# Replacements in an antibody Fv against a YdhG-like protein

The target was a YdhG-like domain-containing protein from the Terrabacteria group.

Target sequence: MPAQKKLSTVDEYIQSFPKEVQNALGKIRRTLHKAVPGAVETISYGIPCLKVDSRYLVYFAGWKNHISLYPIPSGTPAYRKKIADYVAGKGTLKFPLTESIPLDIVEDTVKLLLKDKKGALY

Starting Fv, with the heavy chain (HC) and light chain (LC) each numbered sequentially: VH: QVQLVQSGAEVKKPGASVKVSCRASGYTFTIYAIHWVRQAPGQGLEWMGWSDPNNGETNYTQKFQGRVTLTTDTSINTAYMELSRLRPDDTAVYYCARLFYGETLTFTFDPWGQGTLVTVSS VL: QSVLTQPPSASGSPGQSVTISCTGTSNVIGSPAGISWYQHHPGKAPKLMIYEDSKRPSGVPDRFSGSKSGNTASLTVSGLQAEDEADYYCNSEPSDHIWVFGGGTKLTVL

Every structure and outcome described here was computed by a predictive model, and binding was never measured.

## Candidate 1: HC L105K

HC L105K, in CDR-H3, ranked worse than the starting design, which remained the baseline. The leucine had rested against target Tyr70, whereas the lysine variant could not be placed reliably. A charged amine was probably a poor substitute for a compact hydrophobic group beside that ring.

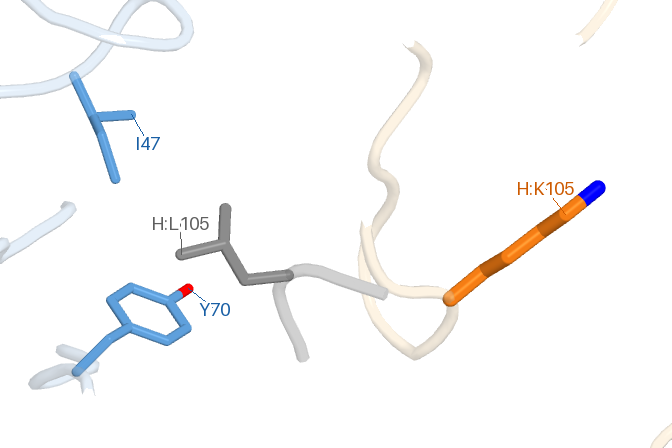
HC L105K is laid onto the earlier pose, with the old side chain gray, the new one orange, and target Ile47 and Tyr70 blue. Here and below, any dashes link polar atoms that lie close in one sampled model; the text goes by what most predictions agree on, which may be fewer bonds.

## Candidate 2: HC E103Y and HC L105F

Two CDR-H3 replacements, HC E103Y and L105F, together came out behind in the prediction. HC Glu103 had contacted target Trp63, formed a salt bridge with Lys94 and hydrogen-bonded through its backbone to Tyr70, the ring that HC Leu105 also touched. No dependable binding mode emerged for the variant. Lost charge or added aromatic bulk could have been responsible, and neither replacement was kept.

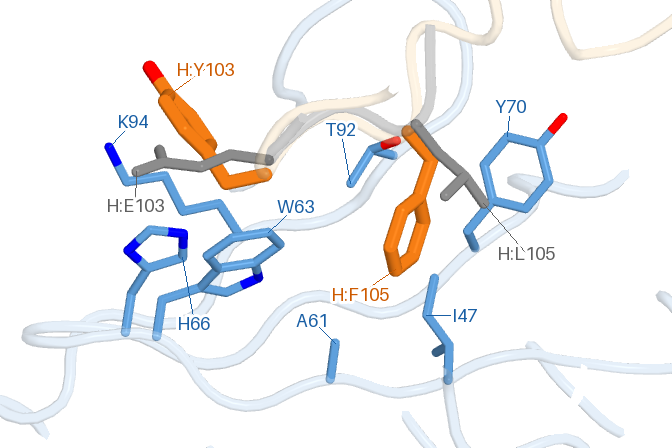
HC E103Y and L105F are shown with target Trp63, His66, Tyr70 and Lys94.

## Candidate 3: HC N54S and LC P32R

The predicted effect of combining HC N54S in CDR-H2 with LC P32R in CDR-L1 was positive, and both entered the baseline. HC Asn54 had hydrogen-bonded to the backbone of target Leu7; the shorter serine bonded to that of Gly46 instead. LC Pro32 had only grazed target Lys90 and Gly91, while the arginine hydrogen-bonded to Tyr70 and lay against Tyr70, Pro71 and Tyr122.

The Fv also shifted. HC Asp52 gained a hydrogen bond to the target Tyr45 backbone and HC Tyr101 met target Ile47 and Trp63, although HC Glu103 lost its bond to target Tyr70. This candidate alone could not divide the credit between the replacements.

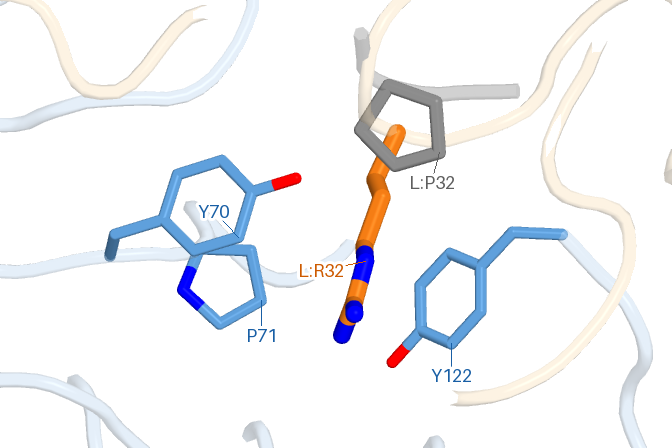
LC P32R is shown with target Tyr70, Pro71 and Tyr122.

## Candidate 4: LC D96I

Predicted binding improved with LC D96I in CDR-L3, which was carried forward. The aspartate had touched target Tyr56 and hydrogen-bonded to its backbone. Isoleucine gave up that bond but spread across target Tyr56, Tyr59 and Pro71, a patch of rings that apparently suited a hydrocarbon better than a carboxylate. Elsewhere, HC Leu105 reached target Thr92, LC Arg32 formed a main-chain hydrogen bond with target Gly91, and LC Glu93 bonded to target Tyr70.

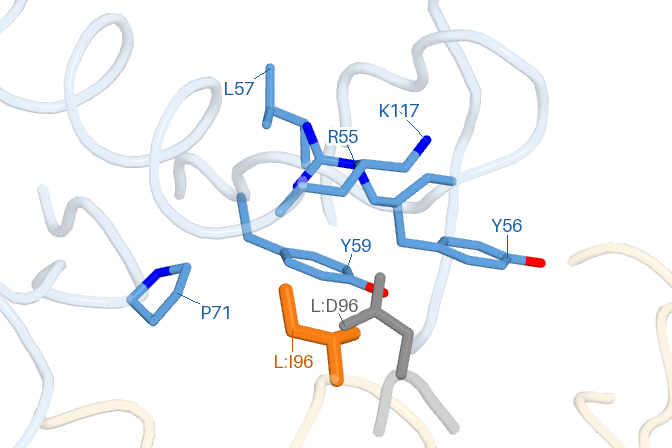
LC D96I appears with target Tyr56, Tyr59, Pro71 and Lys117.

## Candidate 5: LC A33N

With LC A33N in CDR-L1, the design ranked far better and became the baseline. The local contacts did not explain so large a gain: alanine had skimmed target Lys90 and Gly91, and asparagine only brushed Lys90. Farther away, HC Trp50 came into contact with target Tyr45, while HC Thr28 lost a hydrogen bond to the target Gln4 backbone. The effect may have been indirect, through loop shape or the seating of the Fv.

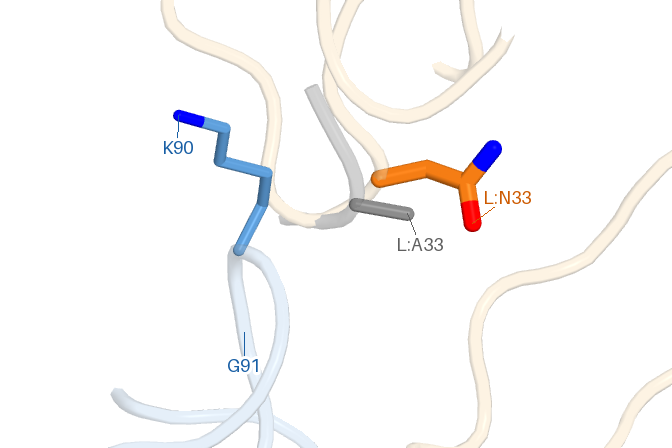
LC A33N is drawn with target Lys90 and Gly91.

## Candidate 6: HC I31T

HC I31T, in CDR-H1, left predicted binding essentially unchanged and was not adopted. The isoleucine had shared a main-chain hydrogen bond with target Gly46, whereas threonine made only glancing contact with Tyr45 and Gly46. LC Arg32 also lost its packing against target Tyr70, and LC Ile96 against target Tyr59. These losses seemed to cost little.

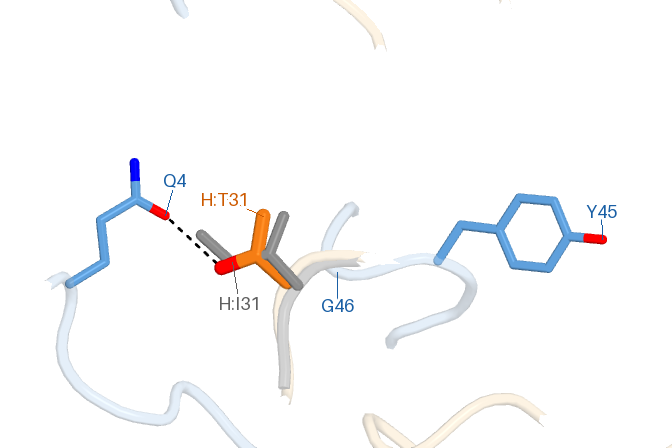
HC I31T is shown with target Gln4, Tyr45 and Gly46.

## Candidate 7: HC S54N

Restoring the original CDR-H2 residue with HC S54N was expected to hurt, so serine stayed. In the baseline it hydrogen-bonded to the backbone of target Tyr45 and Gly46; asparagine returned to the Leu7 backbone. HC Ala33 and Trp50 lost their packing against target Tyr45, and HC Asp52 lost its bond to that residue's backbone. New contacts, including a salt bridge from LC Arg32 to target Asp116, did not compensate. The small serine probably let the heavy chain sit closer around target Tyr45.

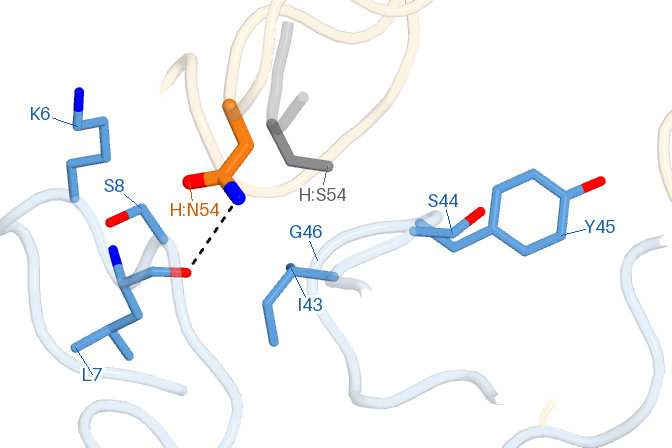
HC S54N appears with target Leu7, Tyr45 and Gly46.

## Candidate 8: LC R32Q

The CDR-L1 replacement LC R32Q came out about level in the prediction, and the baseline kept arginine. Glutamine preserved the packing against target Tyr70 and Pro71 and the main-chain bond with Gly91, though LC Ile96 lost touch with target Tyr59. The positive charge therefore looked dispensable, perhaps because both side chains offered methylene groups to the same rings.

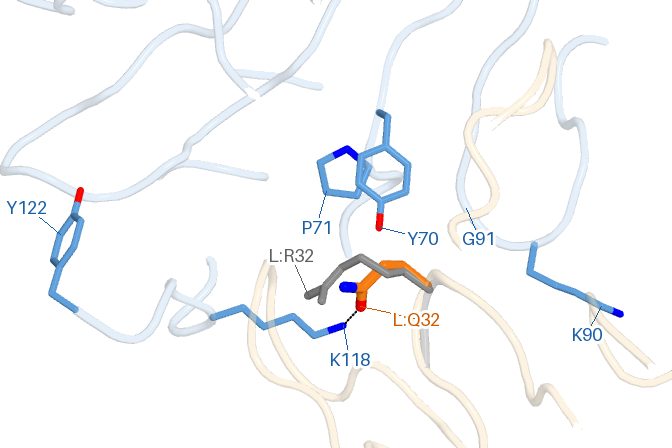
LC R32Q is drawn with target Tyr70, Pro71 and Gly91.

## Candidate 9: LC I96D

LC I96D, a reversion in CDR-L3, had a strongly negative predicted effect and was discarded. Isoleucine by then covered target Tyr56, Tyr59, Tyr70 and Pro71, of which aspartate retained only Tyr56. Target Tyr45 also lost its packing with HC Trp50 and its hydrogen bonds with HC Ser54 and LC His97. Tested in both directions, this position appeared to favor a hydrophobic side chain, which may also have steadied neighboring contacts.

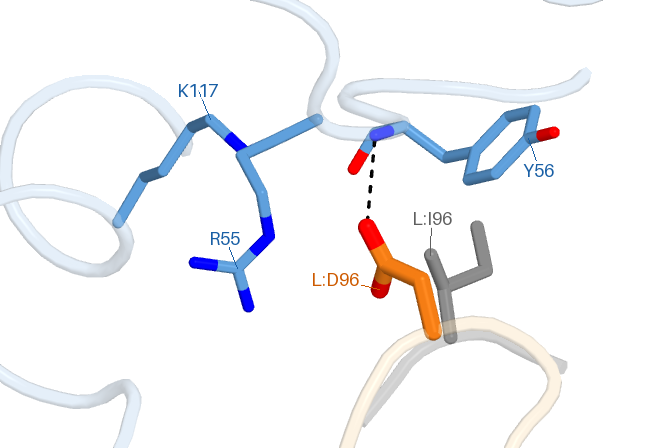
LC I96D is shown with target Arg55, Tyr56 and Lys117, the old binder laid onto the new pose.

## Candidate 10: HC S54L and HC L105G

Pairing HC S54L in CDR-H2 with HC L105G in CDR-H3 sharply reduced predicted binding, leaving the baseline as it was. The serine had bonded to the backbone of target Tyr45 and Gly46, and the leucine had nestled among target Ile47, Ser68, Tyr70 and Thr92. The variant's placement was too uncertain to read contacts from. Losing the hydroxyl at one site and the whole hydrophobic side chain at the other could each have contributed.

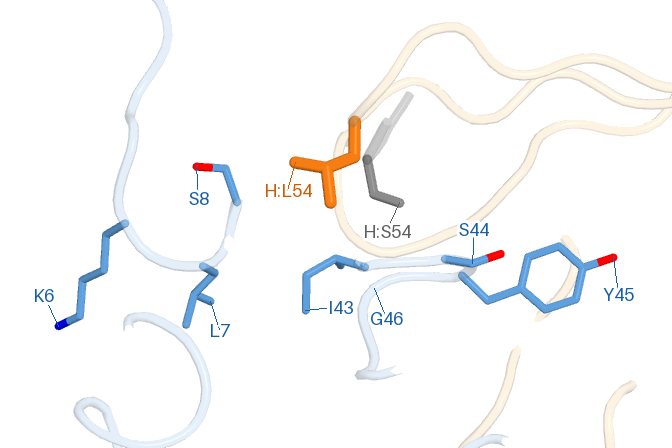
HC S54L appears with target Leu7, Ile43, Tyr45 and Gly46.

## Candidate 11: HC T104P

HC T104P, in CDR-H3, ranked worse and was dropped. Threonine had leaned on target Ala88 and used its backbone to hydrogen-bond with Thr92. Proline touched target Ala88, Gly89 and Thr92 but lacked that bond, plausibly because it has no amide hydrogen and restricts the loop. Its neighbor HC Glu103 traded a backbone bond to target Ser68 for a hydrogen bond to His66 and a salt bridge with Lys94. Target Tyr45 again lost the HC Trp50 packing and the HC Ser54 bond.

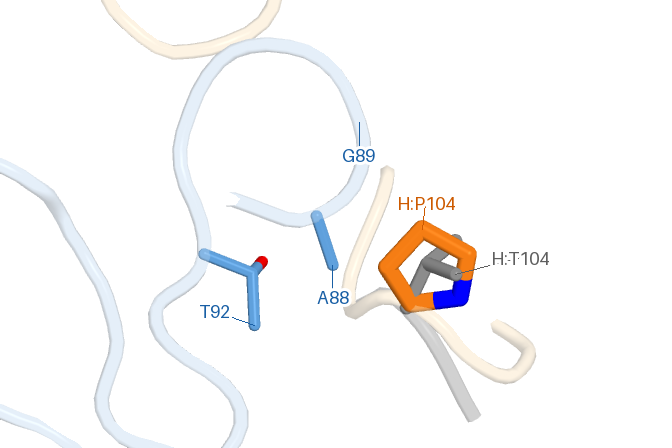
HC T104P is drawn with target Ala88, Gly89 and Thr92.

## Candidate 12: HC S54T

The prediction put HC S54T, in CDR-H2, behind the baseline, and serine was retained. Despite having a hydroxyl, threonine did not reproduce the bonds to the backbone of target Tyr45 and Gly46, and settled against Ile43 instead. HC Trp50 also came away from target Tyr45. The extra methyl likely kept the hydroxyl from taking up the same position.

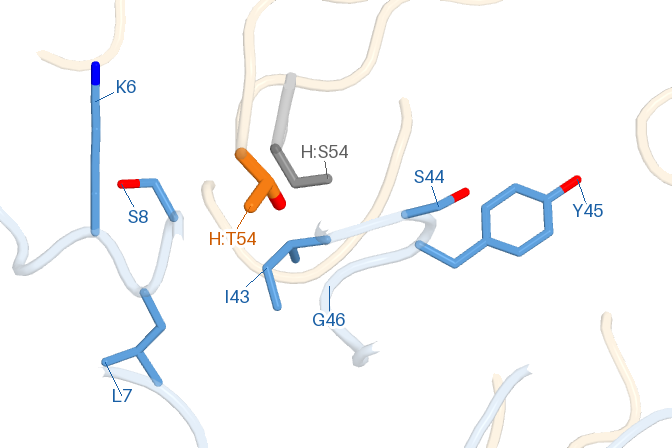
HC S54T is shown with target Ile43, Tyr45 and Gly46.

## Candidate 13: LC D53E

For LC D53E in CDR-L2, the predicted effect was roughly neutral, so aspartate remained. Either acid lay against target Lys90 and formed a salt bridge with it. The flexible lysine presumably accommodated the additional methylene.

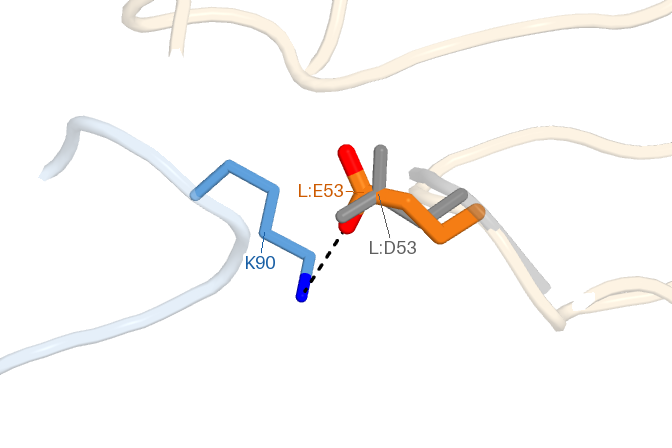
LC D53E appears with target Lys90.

## Candidate 14: HC S54N and LC R32G

Together, HC S54N in CDR-H2 and LC R32G in CDR-L1 ranked far worse, and neither was kept. Asparagine again bonded to the backbone of target Leu7 in place of Tyr45 and Gly46. Glycine held the main-chain bond with target Gly91 but had no side chain to cover Tyr70 and Pro71. Other losses included the packing of HC Asp52 against target Tyr45 and of HC Tyr101 against target Trp63. Since HC S54N alone had cost less, removing the LC Arg32 side chain probably added to the penalty.

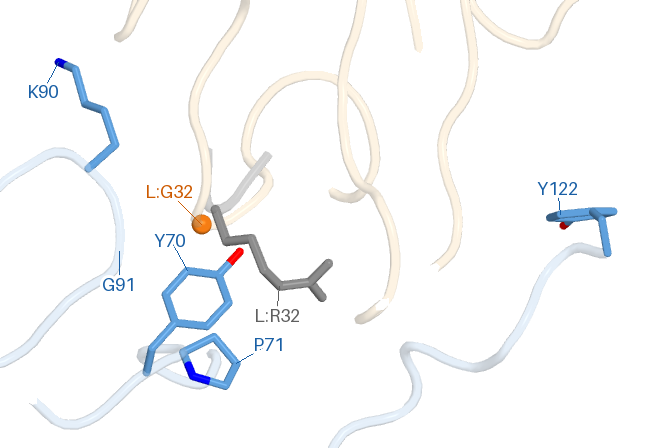
LC R32G is drawn with target Tyr70, Pro71 and Gly91.

## The design with HC N54S and LC P32R, A33N and D96I

Candidate 5 was the best overall, ranking far better than the start and having a confidently predicted interface.

Final sequence: VH: QVQLVQSGAEVKKPGASVKVSCRASGYTFTIYAIHWVRQAPGQGLEWMGWSDPSNGETNYTQKFQGRVTLTTDTSINTAYMELSRLRPDDTAVYYCARLFYGETLTFTFDPWGQGTLVTVSS VL: QSVLTQPPSASGSPGQSVTISCTGTSNVIGSRNGISWYQHHPGKAPKLMIYEDSKRPSGVPDRFSGSKSGNTASLTVSGLQAEDEADYYCNSEPSIHIWVFGGGTKLTVL

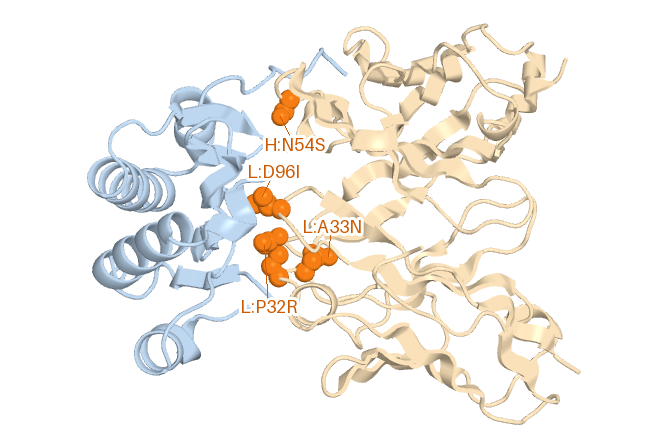
The whole final complex shows the target in pale blue and the binder in pale orange, with side chains that differ from the start as orange spheres.

The predictions favored a binder that enclosed target Tyr45, here with HC Ala33, Trp50, Asp52, Leu99, Tyr101 and Phe107 and LC His97. Serine was preferred at HC 54, where its small hydroxyl reached the backbone of that target loop. Branched hydrophobic side chains suited the other target tyrosines: LC Ile96 against Tyr56, Tyr59 and Tyr70, and HC Leu105 against Tyr70 and its neighbors.

At LC 32, arginine and glutamine served about equally against target Tyr70 and Pro71, as did either acid at LC 53 opposite target Lys90. Asparagine was strongly favored at LC 33, for reasons the contacts left unclear. The predictions argued against aspartate at LC 96, lysine at HC 105, proline at HC 104, and asparagine or threonine at HC 54. Glycine at LC 32 or HC 105, leucine at HC 54, and aromatics at HC 103 and 105 also looked unfavorable, though they were tried only in pairs.